# Side-chain replacements in a minibinder against a nuclear transport factor 2 family protein

The target was a nuclear transport factor 2 family protein from a Chloroflexota bacterium.

Target sequence: MALDAADKMEILELAARYNHAIDFGDGEAWAGTFTEDGVFNGGPQPVSGHVALAQFVAGFGQQMAGARHWTNNHIVDGDGDQATHSCYLNLVQTKDGGNSIITGVYNDKLAKVNGQWRFTERNVTPDARD

Starting binder sequence: SIEDKTFEDLSPEMQVSLHIGTFIARNPDEFREILLEYLSEEDADIIVFLVKRYAERRGLTLSELLRRRR

In silico complex, binder last:
């Protein structure tokens, strides 16, 4: 059964909750946007599992204080309890006048578990730089 | 020894620096410079070693790996 508007809105809200959680240091909330064995993949070492994901947020807060994940251009597709999502990322450092740190693309997979959409994978690919 | 280290041995701060460095850096010198903004020289050298080994296991130099994250 194709996703309805409510499913798509829930997935967009989930992506926003992910951004708020990591930007403001809520490791439990951030890890909770993933399934239990969900994977954040943005480099050579994926981060997986609730404990590792929550710890990543603590490290992010220490290294990237004041950063904001701005995402837009969302596309959601899916059927039944499975979905894909993509969006653009602009990671902005709000200190010193608001400079972009990173631009890239999220390519995500989601599952509906116990009536709630959660990321099974989030794959972040940086834009090419010269 | 450094040769016995794995990515799972990295502290949360080192894991974040690894992700940021590989995302931003275009070459190995820039990669190391970014890591040193956040980490000790010892910790930065551990990360450089691990990522270089990761690249080599895939038939790539570190430079090639950093360029191929597109």

All structures and outcomes were computed from predicted models of the interface, not measured.

## Contacts along the target's P44–Q45 loop and around Q63

The first variant combined F7->D + Y38->W. In the starting binder, loop residue F7 lay against target P44 and Q45, while Y38 in helix 2 rested on target Q63. Predicted binding was far weaker, and the starting design remained the current lead. The variant could not be placed reliably on the target. Trading an aromatic ring for a short, charged side chain may have removed useful packing, but this pair alone could not show which replacement was responsible.

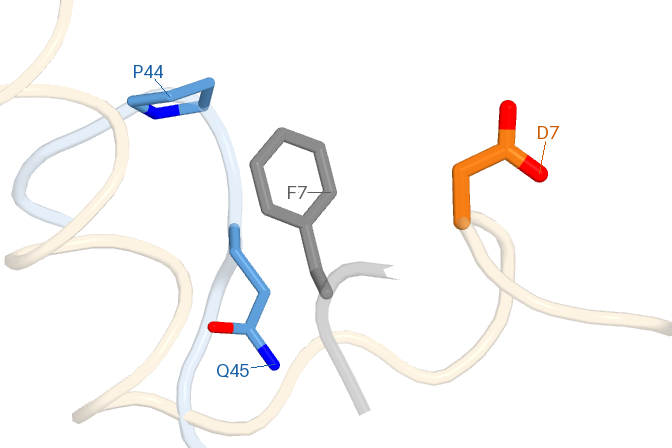
F7->D near target P44 and Q45, overlaid on the earlier design's pose, with the old side chain in gray, the new one in orange and target residues in blue. These views use one predicted model apiece and draw its polar contacts as dashes; the text counts only contacts that most of the models share.

Q15->E altered a residue in binder helix 1 that only grazed target F56. This variant was predicted to bind much more weakly and was dropped. Its bound position was uncertain. Glutamate is nearly the same shape as glutamine, so the likely cause was its negative charge, which is costly to shield from water near an aromatic surface.

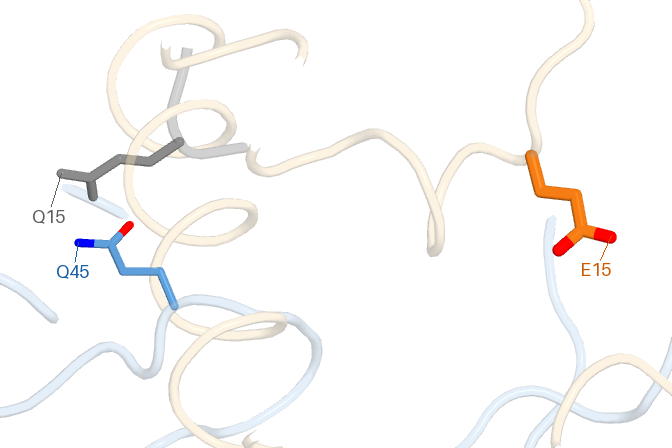
Q15->E beside target Q45, superimposed on the earlier design's pose.

Y38->W was next made alone, enlarging the helix 2 ring that met target Q63. Predicted binding hardly changed, and tyrosine was retained. The tryptophan reached target M64 as well as Q63, while binder F7 lost contact with target P44. Because tryptophan was tolerated here, F7->D was the probable source of the large loss in the first variant.

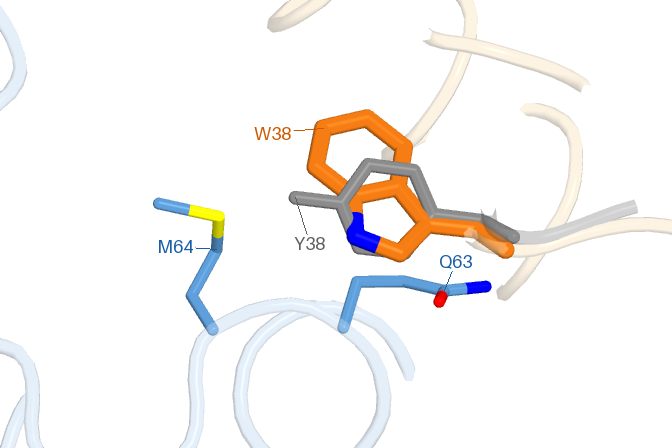
Y38->W with target Q63 and M64.

F7->Q put a neutral, polar side chain in place of the ring that covered target P44 and Q45. The variant was predicted to bind more weakly than the current lead and was set aside. No dependable bound arrangement emerged. Together with the aspartate result, this suggested that the position benefited from a ring, as aromatic faces generally stack well against proline.

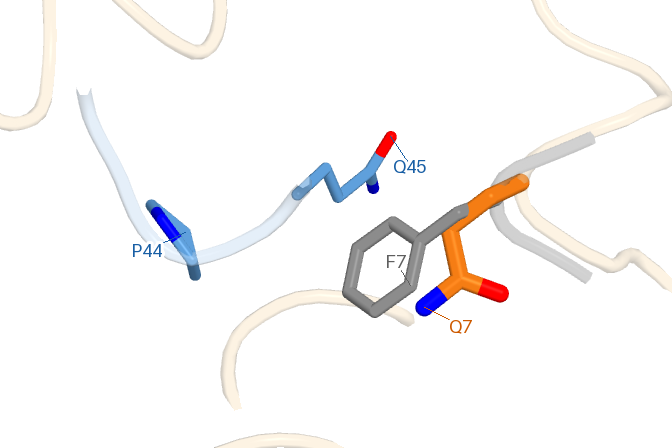
F7->Q next to target P44 and Q45.

## The strand surface at I102, V124 and P126 and its surroundings

F23->E changed a helix 1 residue that sat on I102, V124 and P126 in the target's strands. Weaker binding was predicted, so the current lead stood. The model gave no trustworthy placement for the variant. These target side chains are nonpolar and would presumably offer a carboxylate nothing in return for the water it had to shed.

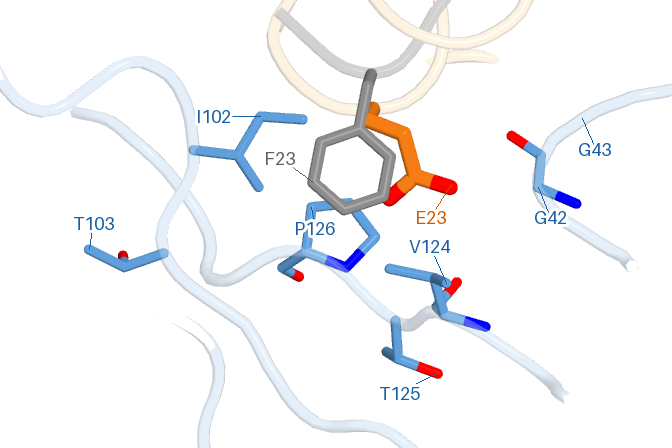
F23->E among target residues including I102, V124 and P126.

L65->Y was made in binder helix 4, where the leucine had no consistent contact with the target. The variant was predicted to bind more tightly and became the current lead. The tyrosine only brushed target G43 and P44. Elsewhere, binder Y38 gained a hydrogen bond to the backbone of target Q63, while binder T22 and I24 lost their packing on target P44 and I102, respectively. These mixed changes did not clearly explain the gain, although the larger ring may have adjusted how the binder sat.

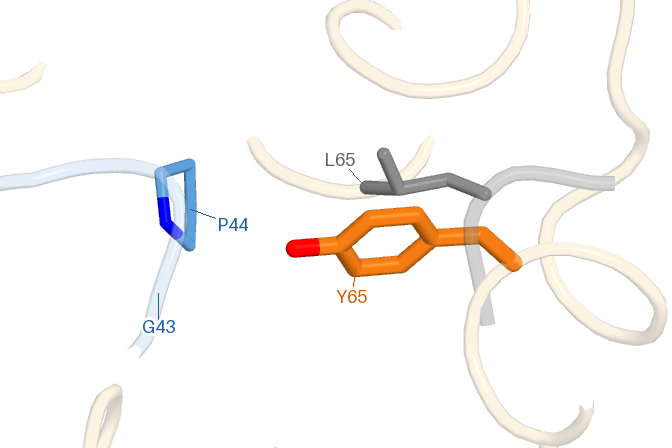
L65->Y with target G43 and P44.

F23->Y added a hydroxyl to the ring that, in the current lead, contacted target V124 and P126. Predicted binding was weaker, and the replacement was not kept. The tyrosine nevertheless touched target G42, I102, V124 and P126 and hydrogen-bonded to the backbone of G42, while its own backbone bonded to target R129. The added contacts did not account for the loss; perhaps the hydroxyl cost more in crowding or lost hydration than it returned.

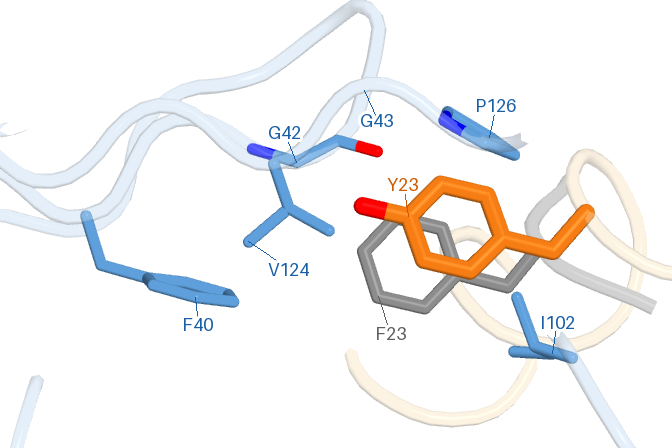
F23->Y amid target residues including G42, I102, V124 and P126.

The pair F7->Y + I20->V modified the binder ring on target P44 and Q45 and shortened a helix 1 residue lying against target Q63 and M64. Predicted binding was about the same, and neither replacement was carried forward. Y7 touched only target Q45, V20 met target F60 and M64, and binder T22 regained target P44. Both conservative replacements appeared to be tolerated, though opposing effects could have cancelled.

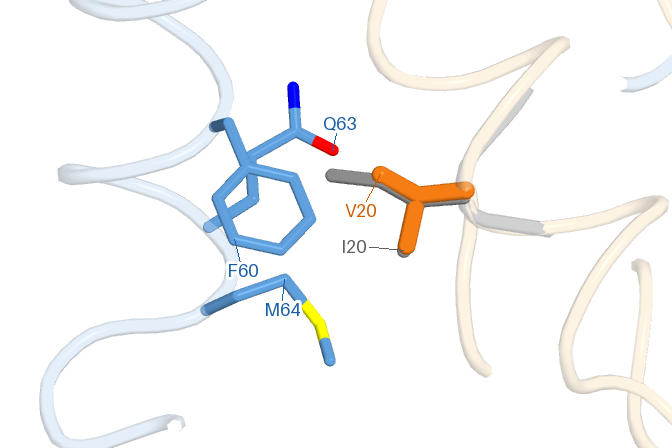
I20->V with target F60, Q63 and M64.

In I20->P + R69->F, the isoleucine had contacted target Q63 and M64, and the arginine, in the binder's C-terminal loop, had hydrogen-bonded to the backbone of target G42. Predicted binding fell sharply, leaving the current lead in place. The complex could not be modelled with confidence. Proline lacks the backbone NH that a helix needs and may have distorted helix 1, while phenylalanine cannot form arginine's side-chain hydrogen bonds. Their contributions could not be separated.

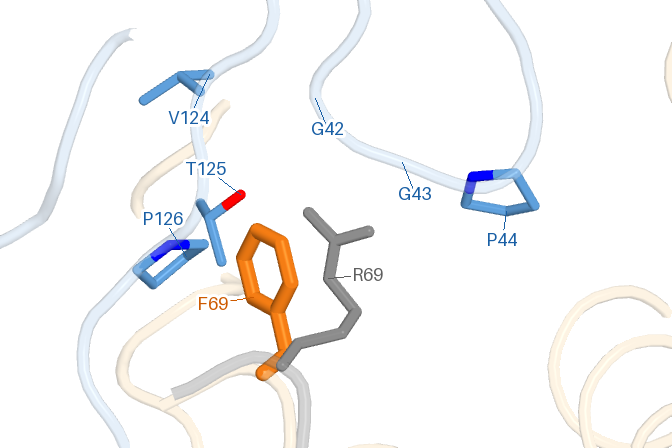
R69->F near target G42 to P44 and V124 to P126, overlaid on the earlier design's pose.

F23->M exchanged the ring on target V124 and P126 for an unbranched, sulfur-containing side chain. Tighter binding was predicted, and this variant, carrying M23 and Y65, became the current lead. Methionine kept the same partners, while binder T22 picked up target P44 and binder R69 picked up target T125. Given the results with glutamate and tyrosine, the site seemed to prefer a nonpolar side chain, and a flexible one may have settled onto the strands more easily than a rigid ring.

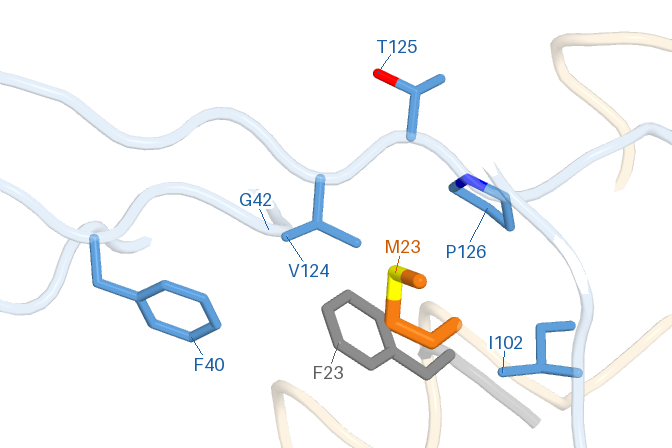
F23->M with target residues including I102, V124, T125 and P126.

## The patch around M64 and the flanking loops

I24->Y replaced a helix 1 residue that lay against target M64 and I101 and hydrogen-bonded through its backbone to target R129. The variant was predicted to bind more weakly and was discarded. Tyrosine preserved those interactions and added target I102, but binder R69 lost target T125. The bulkier ring may have shifted the neighboring part of the interface, though the contacts gave no firm explanation.

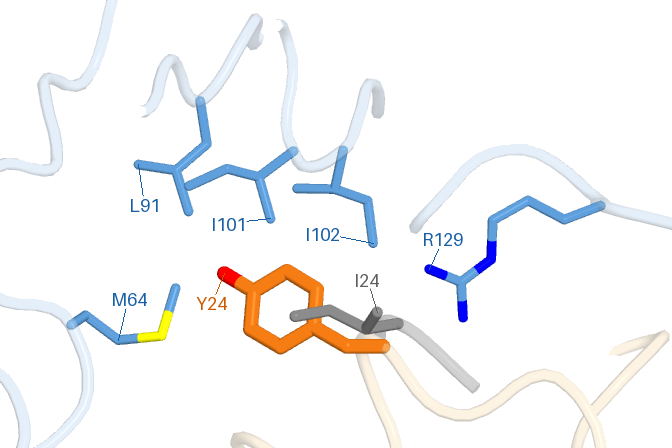
I24->Y with target M64, L91, I101, I102 and R129.

I20->W introduced a large ring system where isoleucine had touched target Q63 and M64. Predicted binding weakened, so isoleucine stayed. The tryptophan reached a hydrophobic cluster of target F56, F60, M64 and L91. However, binder T22 lost target P44, and binder R69 moved from target T125 to P126. The indole suited the cluster chemically but may have been too large to fit without displacing the binder.

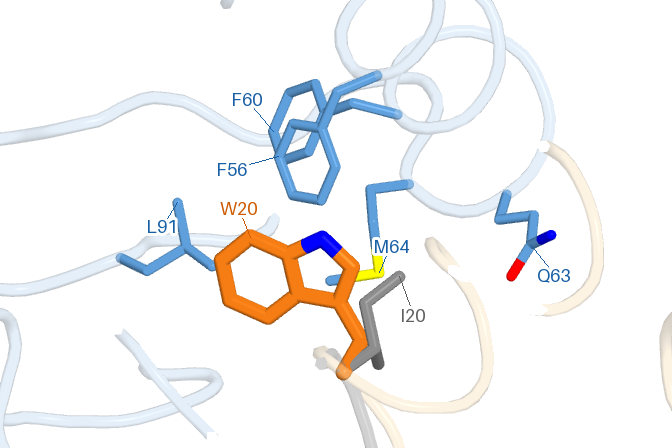
I20->W with target F56, F60, Q63, M64 and L91.

T22->V + Y38->N involved two binder helices. T22 in helix 1 had rested on target P44, and Y38 in helix 2 had packed against target Q63 and hydrogen-bonded to its backbone. Predicted binding was stronger, and both replacements entered the current lead. V22 still met target P44 and N38 still met target Q63, now without the hydrogen bond. Valine has a methyl in place of threonine's hydroxyl, plausibly a better match for a proline ring, but neither replacement was tested alone.

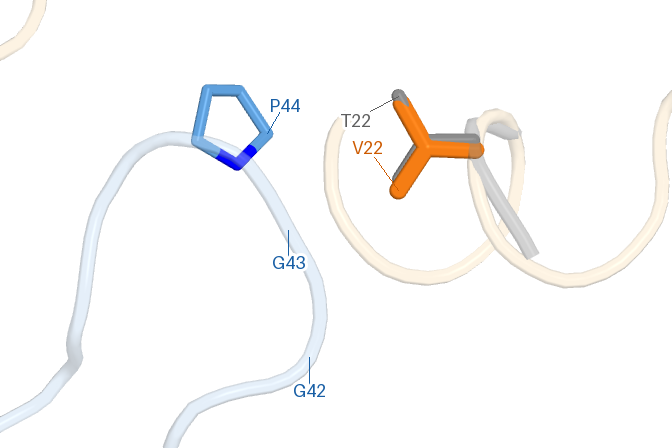
T22->V beside target G42, G43 and P44.

R69->K kept the positive charge of the binder loop residue that leaned on target T125. The change made little difference to predicted binding and was not adopted. Lysine contacted the adjacent target P126 instead, suggesting that either long, basic side chain could serve at this edge.

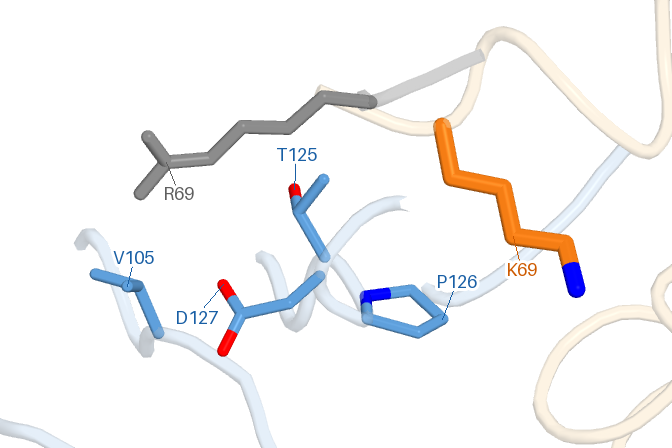
R69->K near target V105, T125, P126 and D127.

I24->M removed the branching from the binder residue that touched target M64 and I101 and bonded through its backbone to target R129. The variant was predicted to bind about as tightly as the current lead, which was retained. Methionine contacted only target I102. Binder F7 gained a backbone hydrogen bond to target Q45, binder Q15 and R70 reached target Q45 and D127, respectively, and binder I20 lost target F60. The gains and losses apparently balanced.

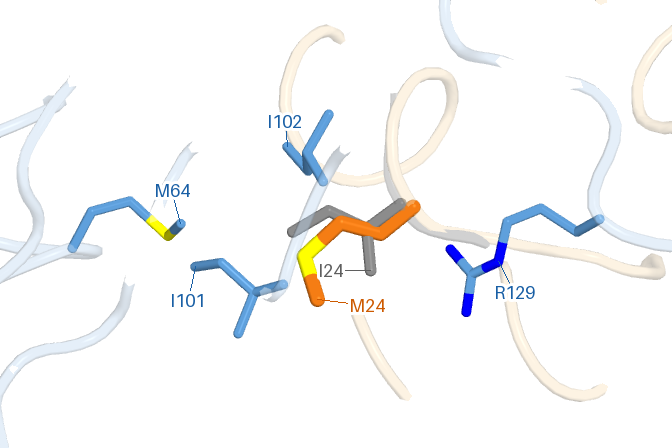
I24->M with target M64, I101, I102 and R129.

## The G42–Q45 loop and the neighboring aromatic residues

H19->F substituted a nonpolar ring for the helix 1 imidazole that lay against target G42 and F56. Predicted binding was essentially unchanged, and histidine was kept. Phenylalanine held both contacts and added target F40 and V124. Target Q45 also gained packing from binder Q15 and a hydrogen bond from the backbone of binder F7. The site seemed to accept either flat ring, with no evident benefit from the extra contacts.

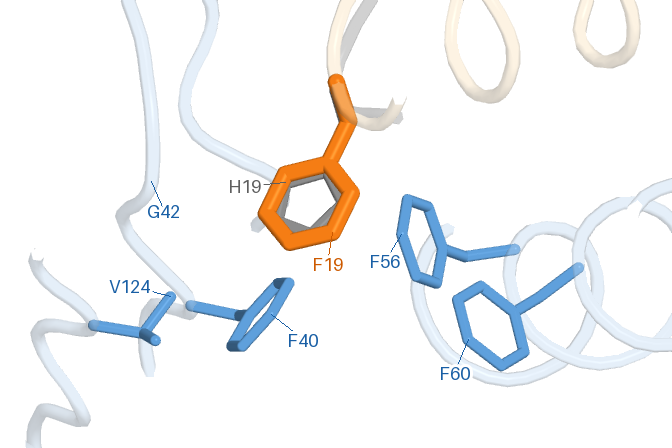
H19->F with target F40, G42, F56, F60 and V124.

Y65->S removed the helix 4 ring that lightly touched target G43 and P44. The variant was predicted to bind more weakly, and tyrosine remained. Serine made no persistent contact with the target. Since both leucine and serine fared worse than tyrosine, the ring probably mattered more than its marginal contact implied, perhaps by reaching the target loop or bracing nearby binder residues.

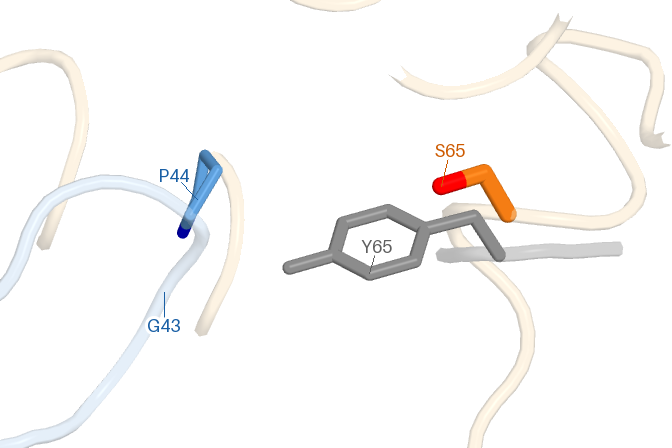
Y65->S next to target G43 and P44.

Q15->I + I20->Y changed two positions in binder helix 1. In the current lead, Q15 had no stable target partner, whereas I20 contacted target F60, Q63 and M64. This variant was predicted to bind more tightly and became the current lead. I15 packed against target Q45 and F56, and Y20 against target F56, F60, M64 and I102. Binder S17 gained a backbone hydrogen bond to target Q63, while binder I24 lost target M64. Isoleucine may have supplied nonpolar surface where glutamate had been unfavorable, and tyrosine may have filled the cluster without the bulk of tryptophan, but the gain could be assigned only to the pair.

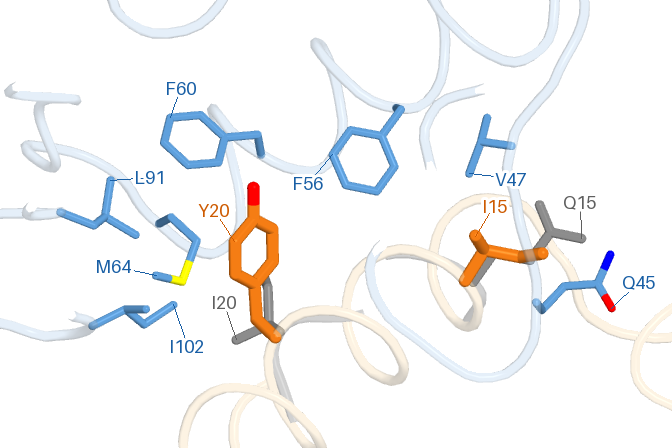
Q15->I + I20->Y with target residues including Q45, F56, F60, M64 and I102.

## The interface as a whole

The best design in the series carried Q15->I + I20->Y + T22->V + F23->M + Y38->N + L65->Y. It was predicted to bind far more tightly than the starting design, and its interface was modelled with confidence.

Final binder sequence: SIEDKTFEDLSPEMIVSLHYGVMIARNPDEFREILLENLSEEDADIIVFLVKRYAERRGLTLSEYLRRRR

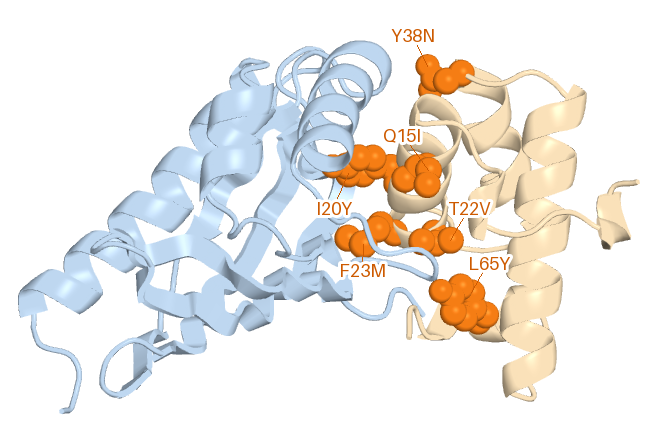
The final complex, with the target in pale blue, the binder in pale orange and side chains that differ from the start as orange spheres.

The predictions favored a largely nonpolar face on binder helix 1, which carried most of the interface. Binder I15, V16, H19 and Y20 surrounded target F56, while binder M23 and I24 covered target I101, I102, V124 and P126. Position 23 did best with flexible methionine, position 19 accepted histidine or phenylalanine, and position 24 accepted isoleucine or methionine. Isoleucine at 15 with tyrosine at 20 was favored as a pair, as was valine at 22 with asparagine at 38. Around target P44, the predictions favored aromatic rings at binder positions 7 and 65, alongside packing from binder L18, V22 and Y54.

The predictions disfavored acidic residues at binder positions 15 and 23 and probably 7, glutamine at 7, serine at 65, tryptophan at 20, and tyrosine at 23 or 24. Proline within helix 1 was also suspect, though tested only in a pair. Overall, they favored side chains matched in size and polarity to each patch of the target over those that merely added contacts or hydrogen bonds.